# Side-chain recognition between an antibody Fv and a HigA antidote protein

The target is an addiction module antidote protein of the HigA family, from Desulfarculaceae.

Target sequence: MYQKETPHPMHPGHVLLDQYLLPQQETISRLARRMKVPQGMLQRVVNGESPLCRALAHKLAQHYDQPVDYWLRLQVRYDQ

Starting Fv, numbered sequentially along each chain: VH: EVQLQQSGAELVRPGALVKLSCKASGFTFTDHLMHWVKQRPEQGLELIGWIYPRDGKTIYDPKFQDKASITADTSSNTAYLQLSSLTSEDTAVYYCARLDRGGLDYWGQGTTLTVSS VL: DIKMTQSPSSMSASLGESVTITCKASRDIIRLVSWYQQKPWKSPKTLIYYASKLADGVPSRFSGSGSGQDYSLTISSLESDDTATYYCLQVNYSPSTFGSGTKLELK

The predicted pose of the binder on its target:
């Protein structure tokens, strides 16, 4: 496919930003504090610069009403 | 292909009410914040607000809190901007734009609103 | 509201030169800034998101940088097609805030 007619899956960090953080007016710094994860690690994932690892998937599953597998599948789809 | 098709130009009298539309295609409408942006002649861009079509949540810039009402219809993939109590200050081009990856990556063509007294 | 102070308000430059436009936020916006190009009578076009990520189809002579409160857009090897007004936007804080714009004209 030589055109952008079929969308590439979003990076899981972009899903987190666009569908959870921004709609809920949650900042990266506040979320990192509430989940007890390093802010720099969360920032890199949100920017699409690092993958959403299993450890972060577990933290997100505890924080949002989505299972661990939901988050992991976003990364799998992105990597394909 | 992502497209945002806005409704046509409007010429209205002061005090009137107008409803502008922005029909989305080529993407999942409920996955993206939809922004409305105002630009007066020869002036910069101002955010009016946004709507999250998944749940209807809206946010407005305080300057527009009592002027604008943003809605969305997920069955027609259309966002709406309603403006009330129109004055000459409302004469502008109004854009819709979708948020993706923390930025406004696709913009509608703009709707020109002229409030003539 | 977060204030985005964009400078300069206008500038002139020659083909082939390099120019830099800046935006300073009133608070740390943690790189959640994007840059837009708008030509007369046209909708804005996205150039950069996440401070430094080039949008699809945008030439690599556009680049973004910055962190904290200070961000910049650099256009190298200017072409006549670069005549436009440029805006920054922060999305870290609601409501999102545009810079006031920089009008770039080629001599």

All structures here, and all judgments that a substitution strengthens, weakens or preserves binding, are computed rather than measured.

## VH CDR-H1 and CDR-H2 against target Q19, L22 and P23

The first variant changes L to Q at position 33 of VH, in CDR-H1, where the leucine rests against target L22 and P23. Against the starting design, this substitution likely loses on binding. The glutamine cannot be placed reliably, so its contacts are unknown, but a polar amide is plausibly a poor partner for two nonpolar side chains. Leucine stays.

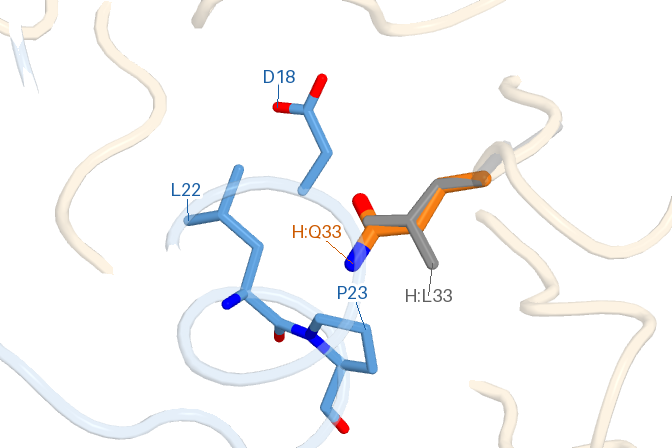
L to Q at VH position 33, overlaid on the earlier pose, with the old side chain gray, the new one orange and target D18, L22 and P23 blue. Only one of the repeated predictions is pictured each time, with dashes for its possible hydrogen bonds; the discussion ignores those that don't recur across predictions.

In CDR-H2, VH Y52 forms a hydrogen bond with the backbone of target Q19 and lies against target P23. With Y to N at position 52, binding is expected to stay level with the best design so far. The asparagine only grazes P23 and makes no such bond, which suggests that the tyrosine's hydrogen bond brings little net benefit. The substitution is not adopted.

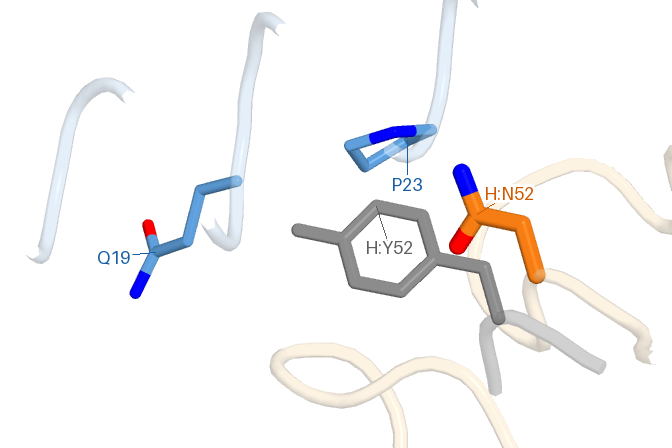
Y to N at VH position 52, beside target Q19 and P23.

Changing L to F at position 33 of VH puts an aromatic ring in place of the branched chain that meets target L22 and P23. The predicted affinity is compromised, and the model gives no dependable position for the ring. Since both glutamine and phenylalanine fall short, this site probably selects for leucine's size and shape as well as its nonpolar character. Leucine is retained.

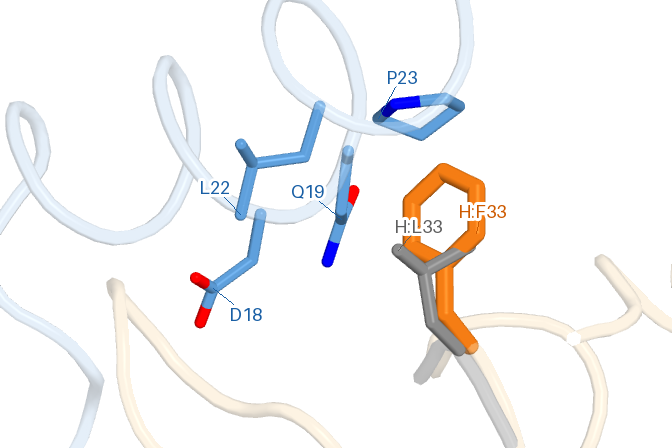
L to F at VH position 33, overlaid on the earlier pose near target D18, Q19, L22 and P23.

VH W50, in CDR-H2, also contacts target P23. With W to F at position 50, modelled binding worsens. The arrangement of the smaller ring is uncertain. Proline often associates well with aromatic faces, and the broad indole may cover P23 in a way that a phenyl ring cannot. Tryptophan stays.

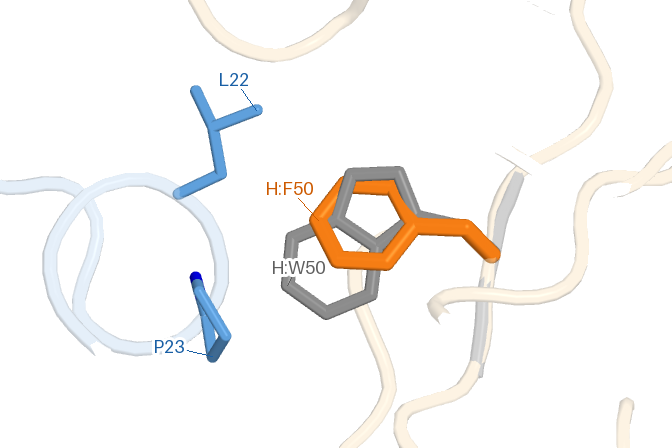
W to F at VH position 50, overlaid on the earlier pose beside target L22 and P23.

Another variant changes Y to L at position 52 of VH, setting an aliphatic chain where tyrosine meets target P23 and the Q19 backbone. The modelled complex suggests that this loosens binding relative to the best design so far. No new contacts can be assigned with confidence. Because asparagine is tolerated, loss of the ring alone is an unlikely explanation, and leucine's particular shape may fit poorly. The variant is set aside.

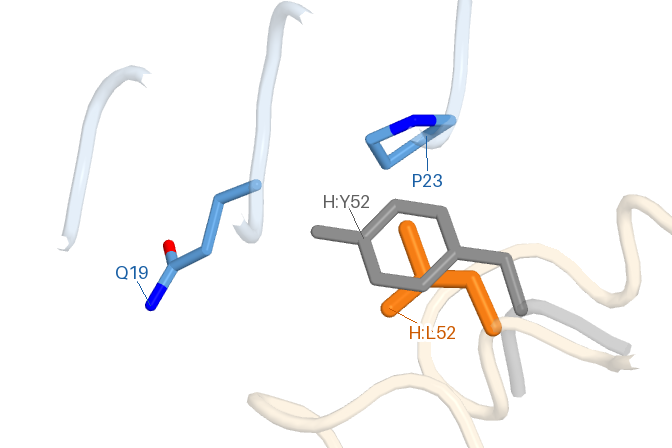
Y to L at VH position 52, with target Q19 and P23.

Changing Y to R at position 52 of VH offers the same partners, target Q19 and P23, a long, positively charged side chain. The computed verdict on binding is unfavorable, and tyrosine remains. The model does not settle on a placement for arginine. One possible cost is that its charge must shed water beside two residues that offer no opposite charge.

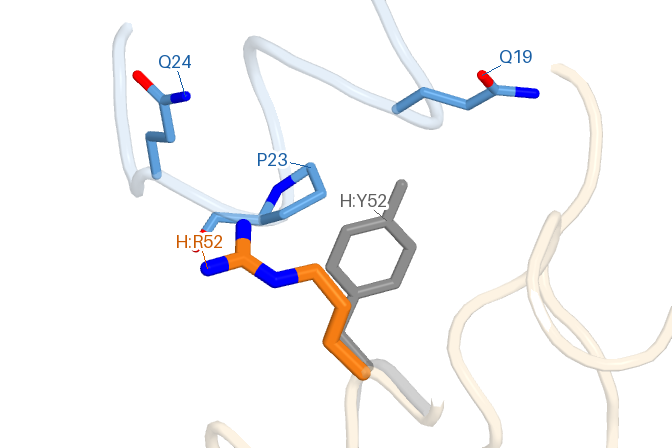
Y to R at VH position 52, overlaid on the earlier pose near target Q19, P23 and Q24.

## VL CDR-L3 beside target T27

VL N92 makes only marginal contact with target T27, and N to F at position 92 introduces a much larger, nonpolar group there. Against the best design so far, this variant likely loses on binding. Its geometry is too uncertain to show why, though the ring may lack room or a suitable nonpolar partner. Asparagine is kept.

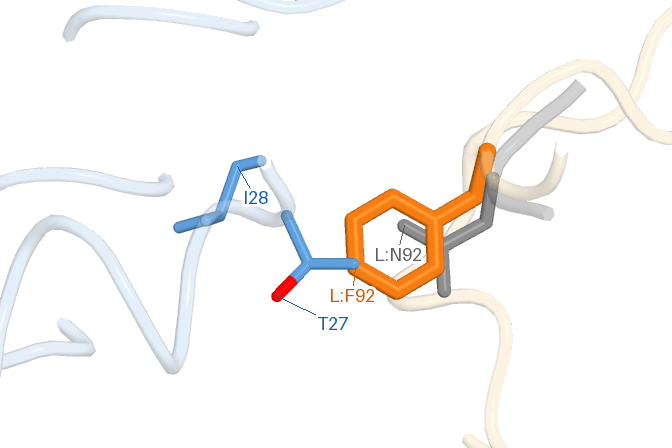
N to F at VL position 92, overlaid on the earlier pose beside target T27 and I28.

## The VH loops along the target surface from H14 to P23

The substitution Y to F at position 52 of VH keeps the ring that contacts target P23 and removes the hydroxyl that bonds to the target Q19 backbone. Binding is expected to increase over the best design so far. Phenylalanine lies against both Q19 and P23. A hydroxyl at an interface must repay the cost of leaving water, and this one may not, whereas the bare ring seems to fit both neighbors. VH F52 is carried forward.

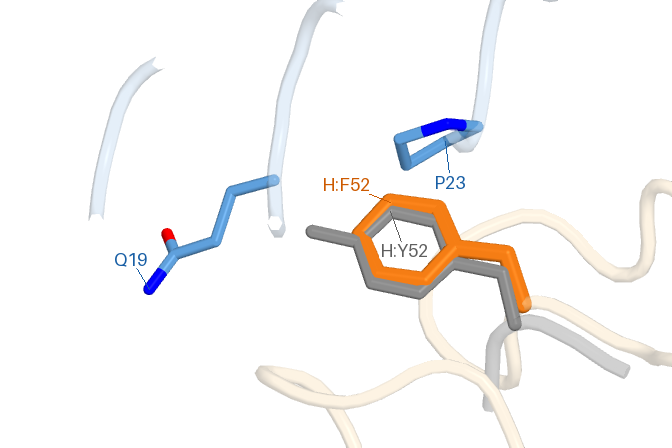
Y to F at VH position 52, alongside target Q19 and P23.

In CDR-H3, VH D100 sits close to target D18, so that two negative charges face each other. Introduced into the binder, D to S at position 100 gives a predicted affinity that is greatly improved. Serine only brushes target M10 and D18, so the gain probably comes from relief of repulsion more than from any new attraction. VH S100 joins F52 in the best design so far.

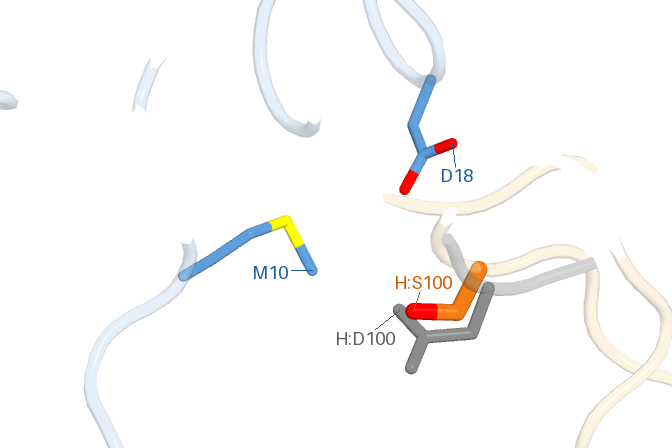
D to S at VH position 100, with target M10 and D18.

VH D31, in CDR-H1, rests against target Q19. With D to N at position 31, predicted binding holds. Asparagine keeps the Q19 contact, while elsewhere VL Y50 gains contacts with target H14 and L17 and a hydrogen bond to the target V46 backbone. These additions bring no evident advantage. Removing this charge may matter little because its partner, Q19, is neutral. Aspartate stays.

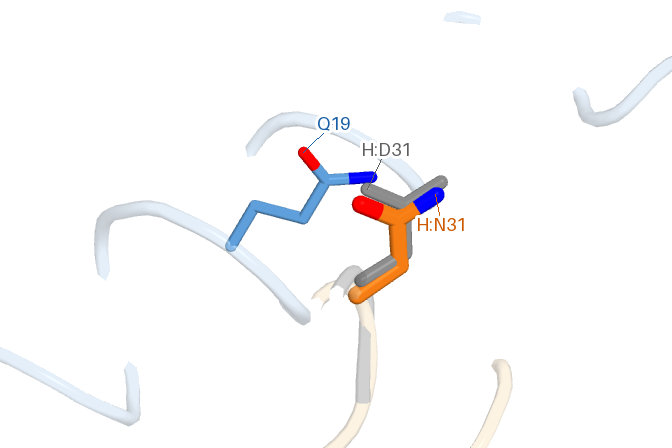
D to N at VH position 31, beside target Q19.

Changing K to G at position 57 of VH removes a CDR-H2 side chain that lies along target P23. The modelled complex suggests that this greatly loosens binding compared with the best design so far. No trustworthy bound arrangement emerges. The loss may reflect the missing side chain, the extra freedom that glycine gives the loop, or both. Lysine is retained.

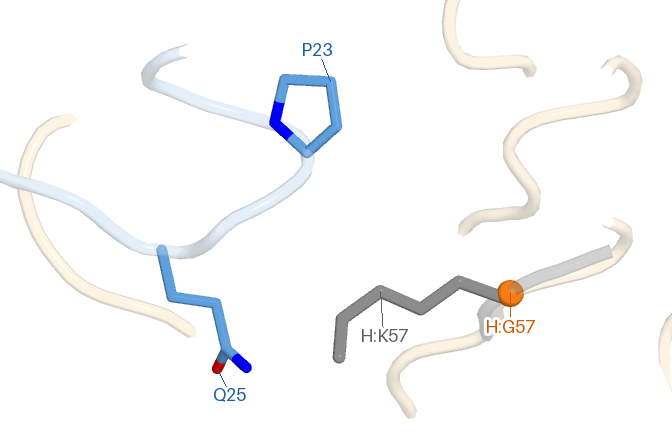
K to G at VH position 57, overlaid on the earlier pose near target P23 and Q25.

The substitution S to H at position 100 of VH enlarges the residue that lightly touches target M10 and D18. The computed verdict is unfavorable relative to serine. Histidine makes fuller contact with M10, so the contacts alone do not explain the loss. Its ring may cost more to accommodate than that contact returns, and serine stays.

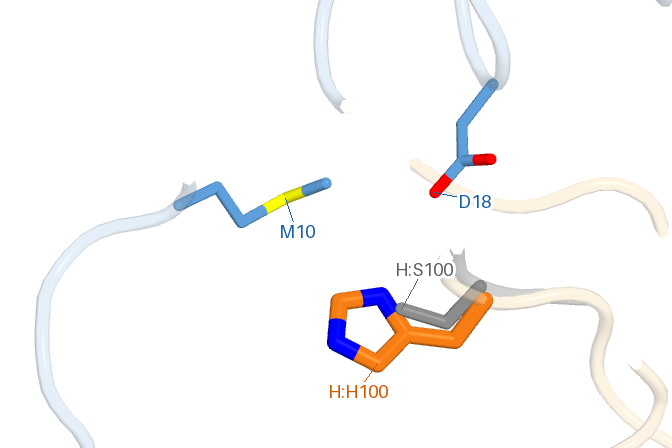
S to H at VH position 100, with target M10 and D18.

VH G102, also in CDR-H3, bonds to target D18 through its backbone, and G to Q at position 102 adds a side chain at that point. Against the best design so far, the variant likely loses heavily on binding. Its contacts cannot be established. Glycine permits close approach and backbone angles that other residues resist, and either property could support the hydrogen bond to D18. Glycine is kept.

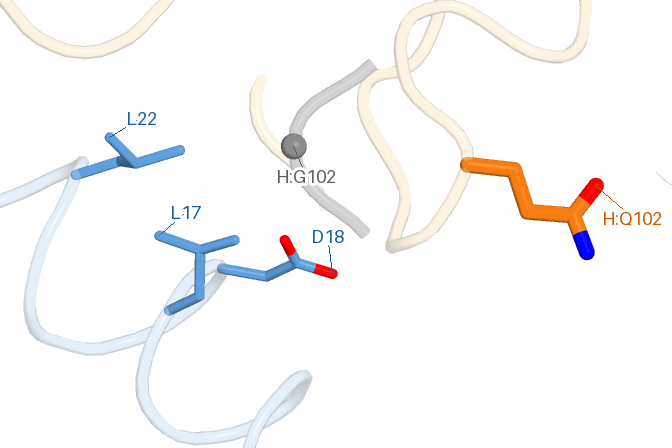
G to Q at VH position 102, overlaid on the earlier pose near target L17, D18 and L22.

The neighboring VH R101 lies against target H14 and makes its own backbone hydrogen bond to target D18. With R to N at position 101, binding is expected to decrease from the best design so far. Asparagine preserves the backbone bond and replaces the packing against H14 with a hydrogen bond. That polar link appears to be worth less than arginine's broader surface, or perhaps its positive charge near D18. Arginine remains.

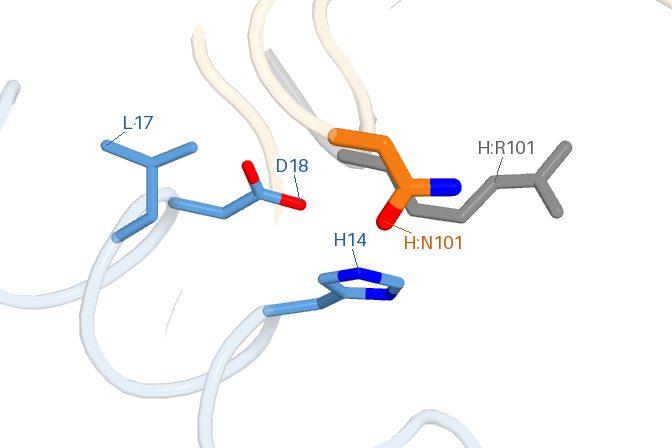
R to N at VH position 101, with target H14, L17 and D18.

## VL CDR-L1 and CDR-L3 around target Q25, I28 and S29

In CDR-L1, VL I30 contacts target I28 and Q43. Changing I to E at position 30 exchanges this nonpolar side chain for an acidic one. The predicted affinity is greatly improved. Glutamate forms hydrogen bonds with the backbone of target I28 and S29 and with the S29 side chain, while elsewhere VH K57 stops packing against target P23.

Target I28 and S29 lie at the start of a helix, where backbone NH groups commonly lack partners. A carboxylate suits such a site, and capping the helix is a plausible source of the gain. VL E30 is carried forward.

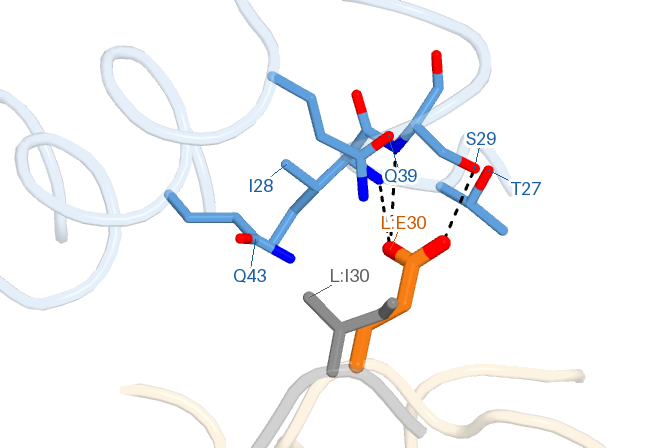
I to E at VL position 30, with target T27, I28, S29, Q39 and Q43.

VL S94, in CDR-L3, sits against target Q25. With S to G at position 94, modelled binding holds. Glycine makes a backbone hydrogen bond to Q25. Elsewhere, VL E30 gains packing against target I28, and VH K57 trades a hydrogen bond to the target P23 backbone for packing against that residue. These exchanges seem to cancel, and serine is kept.

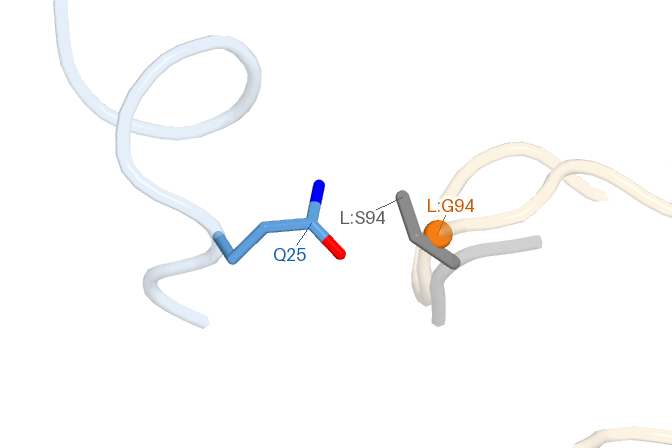
S to G at VL position 94, beside target Q25.

## The interface as a whole

The best design overall carries Y to F at position 52 and D to S at position 100 of VH, together with I to E at position 30 of VL. It is predicted to bind far better than the starting Fv, and its interface is modelled with confidence.

Final sequence: VH: EVQLQQSGAELVRPGALVKLSCKASGFTFTDHLMHWVKQRPEQGLELIGWIFPRDGKTIYDPKFQDKASITADTSSNTAYLQLSSLTSEDTAVYYCARLSRGGLDYWGQGTTLTVSS VL: DIKMTQSPSSMSASLGESVTITCKASRDIERLVSWYQQKPWKSPKTLIYYASKLADGVPSRFSGSGSGQDYSLTISSLESDDTATYYCLQVNYSPSTFGSGTKLELK

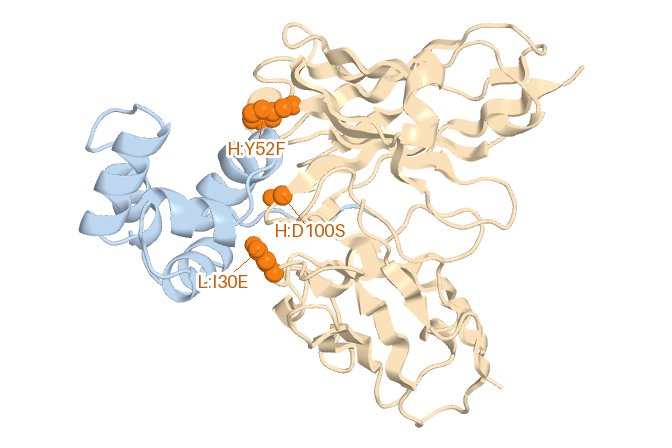
The whole final complex, with the target pale blue, the binder pale orange and the side chains that differ from the start as orange spheres.

Around target Q19, L22 and P23, the predictions favor closely fitted nonpolar side chains: leucine at VH 33, tryptophan at VH 50 and phenylalanine at VH 52, with lysine retained at VH 57. Near target H14 and D18, they favor a small, neutral residue at VH 100, followed by arginine and glycine, whose backbones bond to D18. At the helix start formed by target I28 and S29, they favor glutamate at VL 30 as a hydrogen bond acceptor. Other modelled contacts, including VH R54 with target Q19 and the salt bridge from VL K53 to target E49, are untested by substitution.

VH 31 and VL 94 each tolerate the modest change tried. The predictions argue against a negative charge at VH 100, glutamine or phenylalanine at VH 33, a smaller ring at VH 50, and leucine or arginine at VH 52. They also disfavor shortening VH R101 or adding a ring at VH 100 or VL 92, and they weigh most strongly against removing the side chain of VH K57 or adding bulk at VH G102.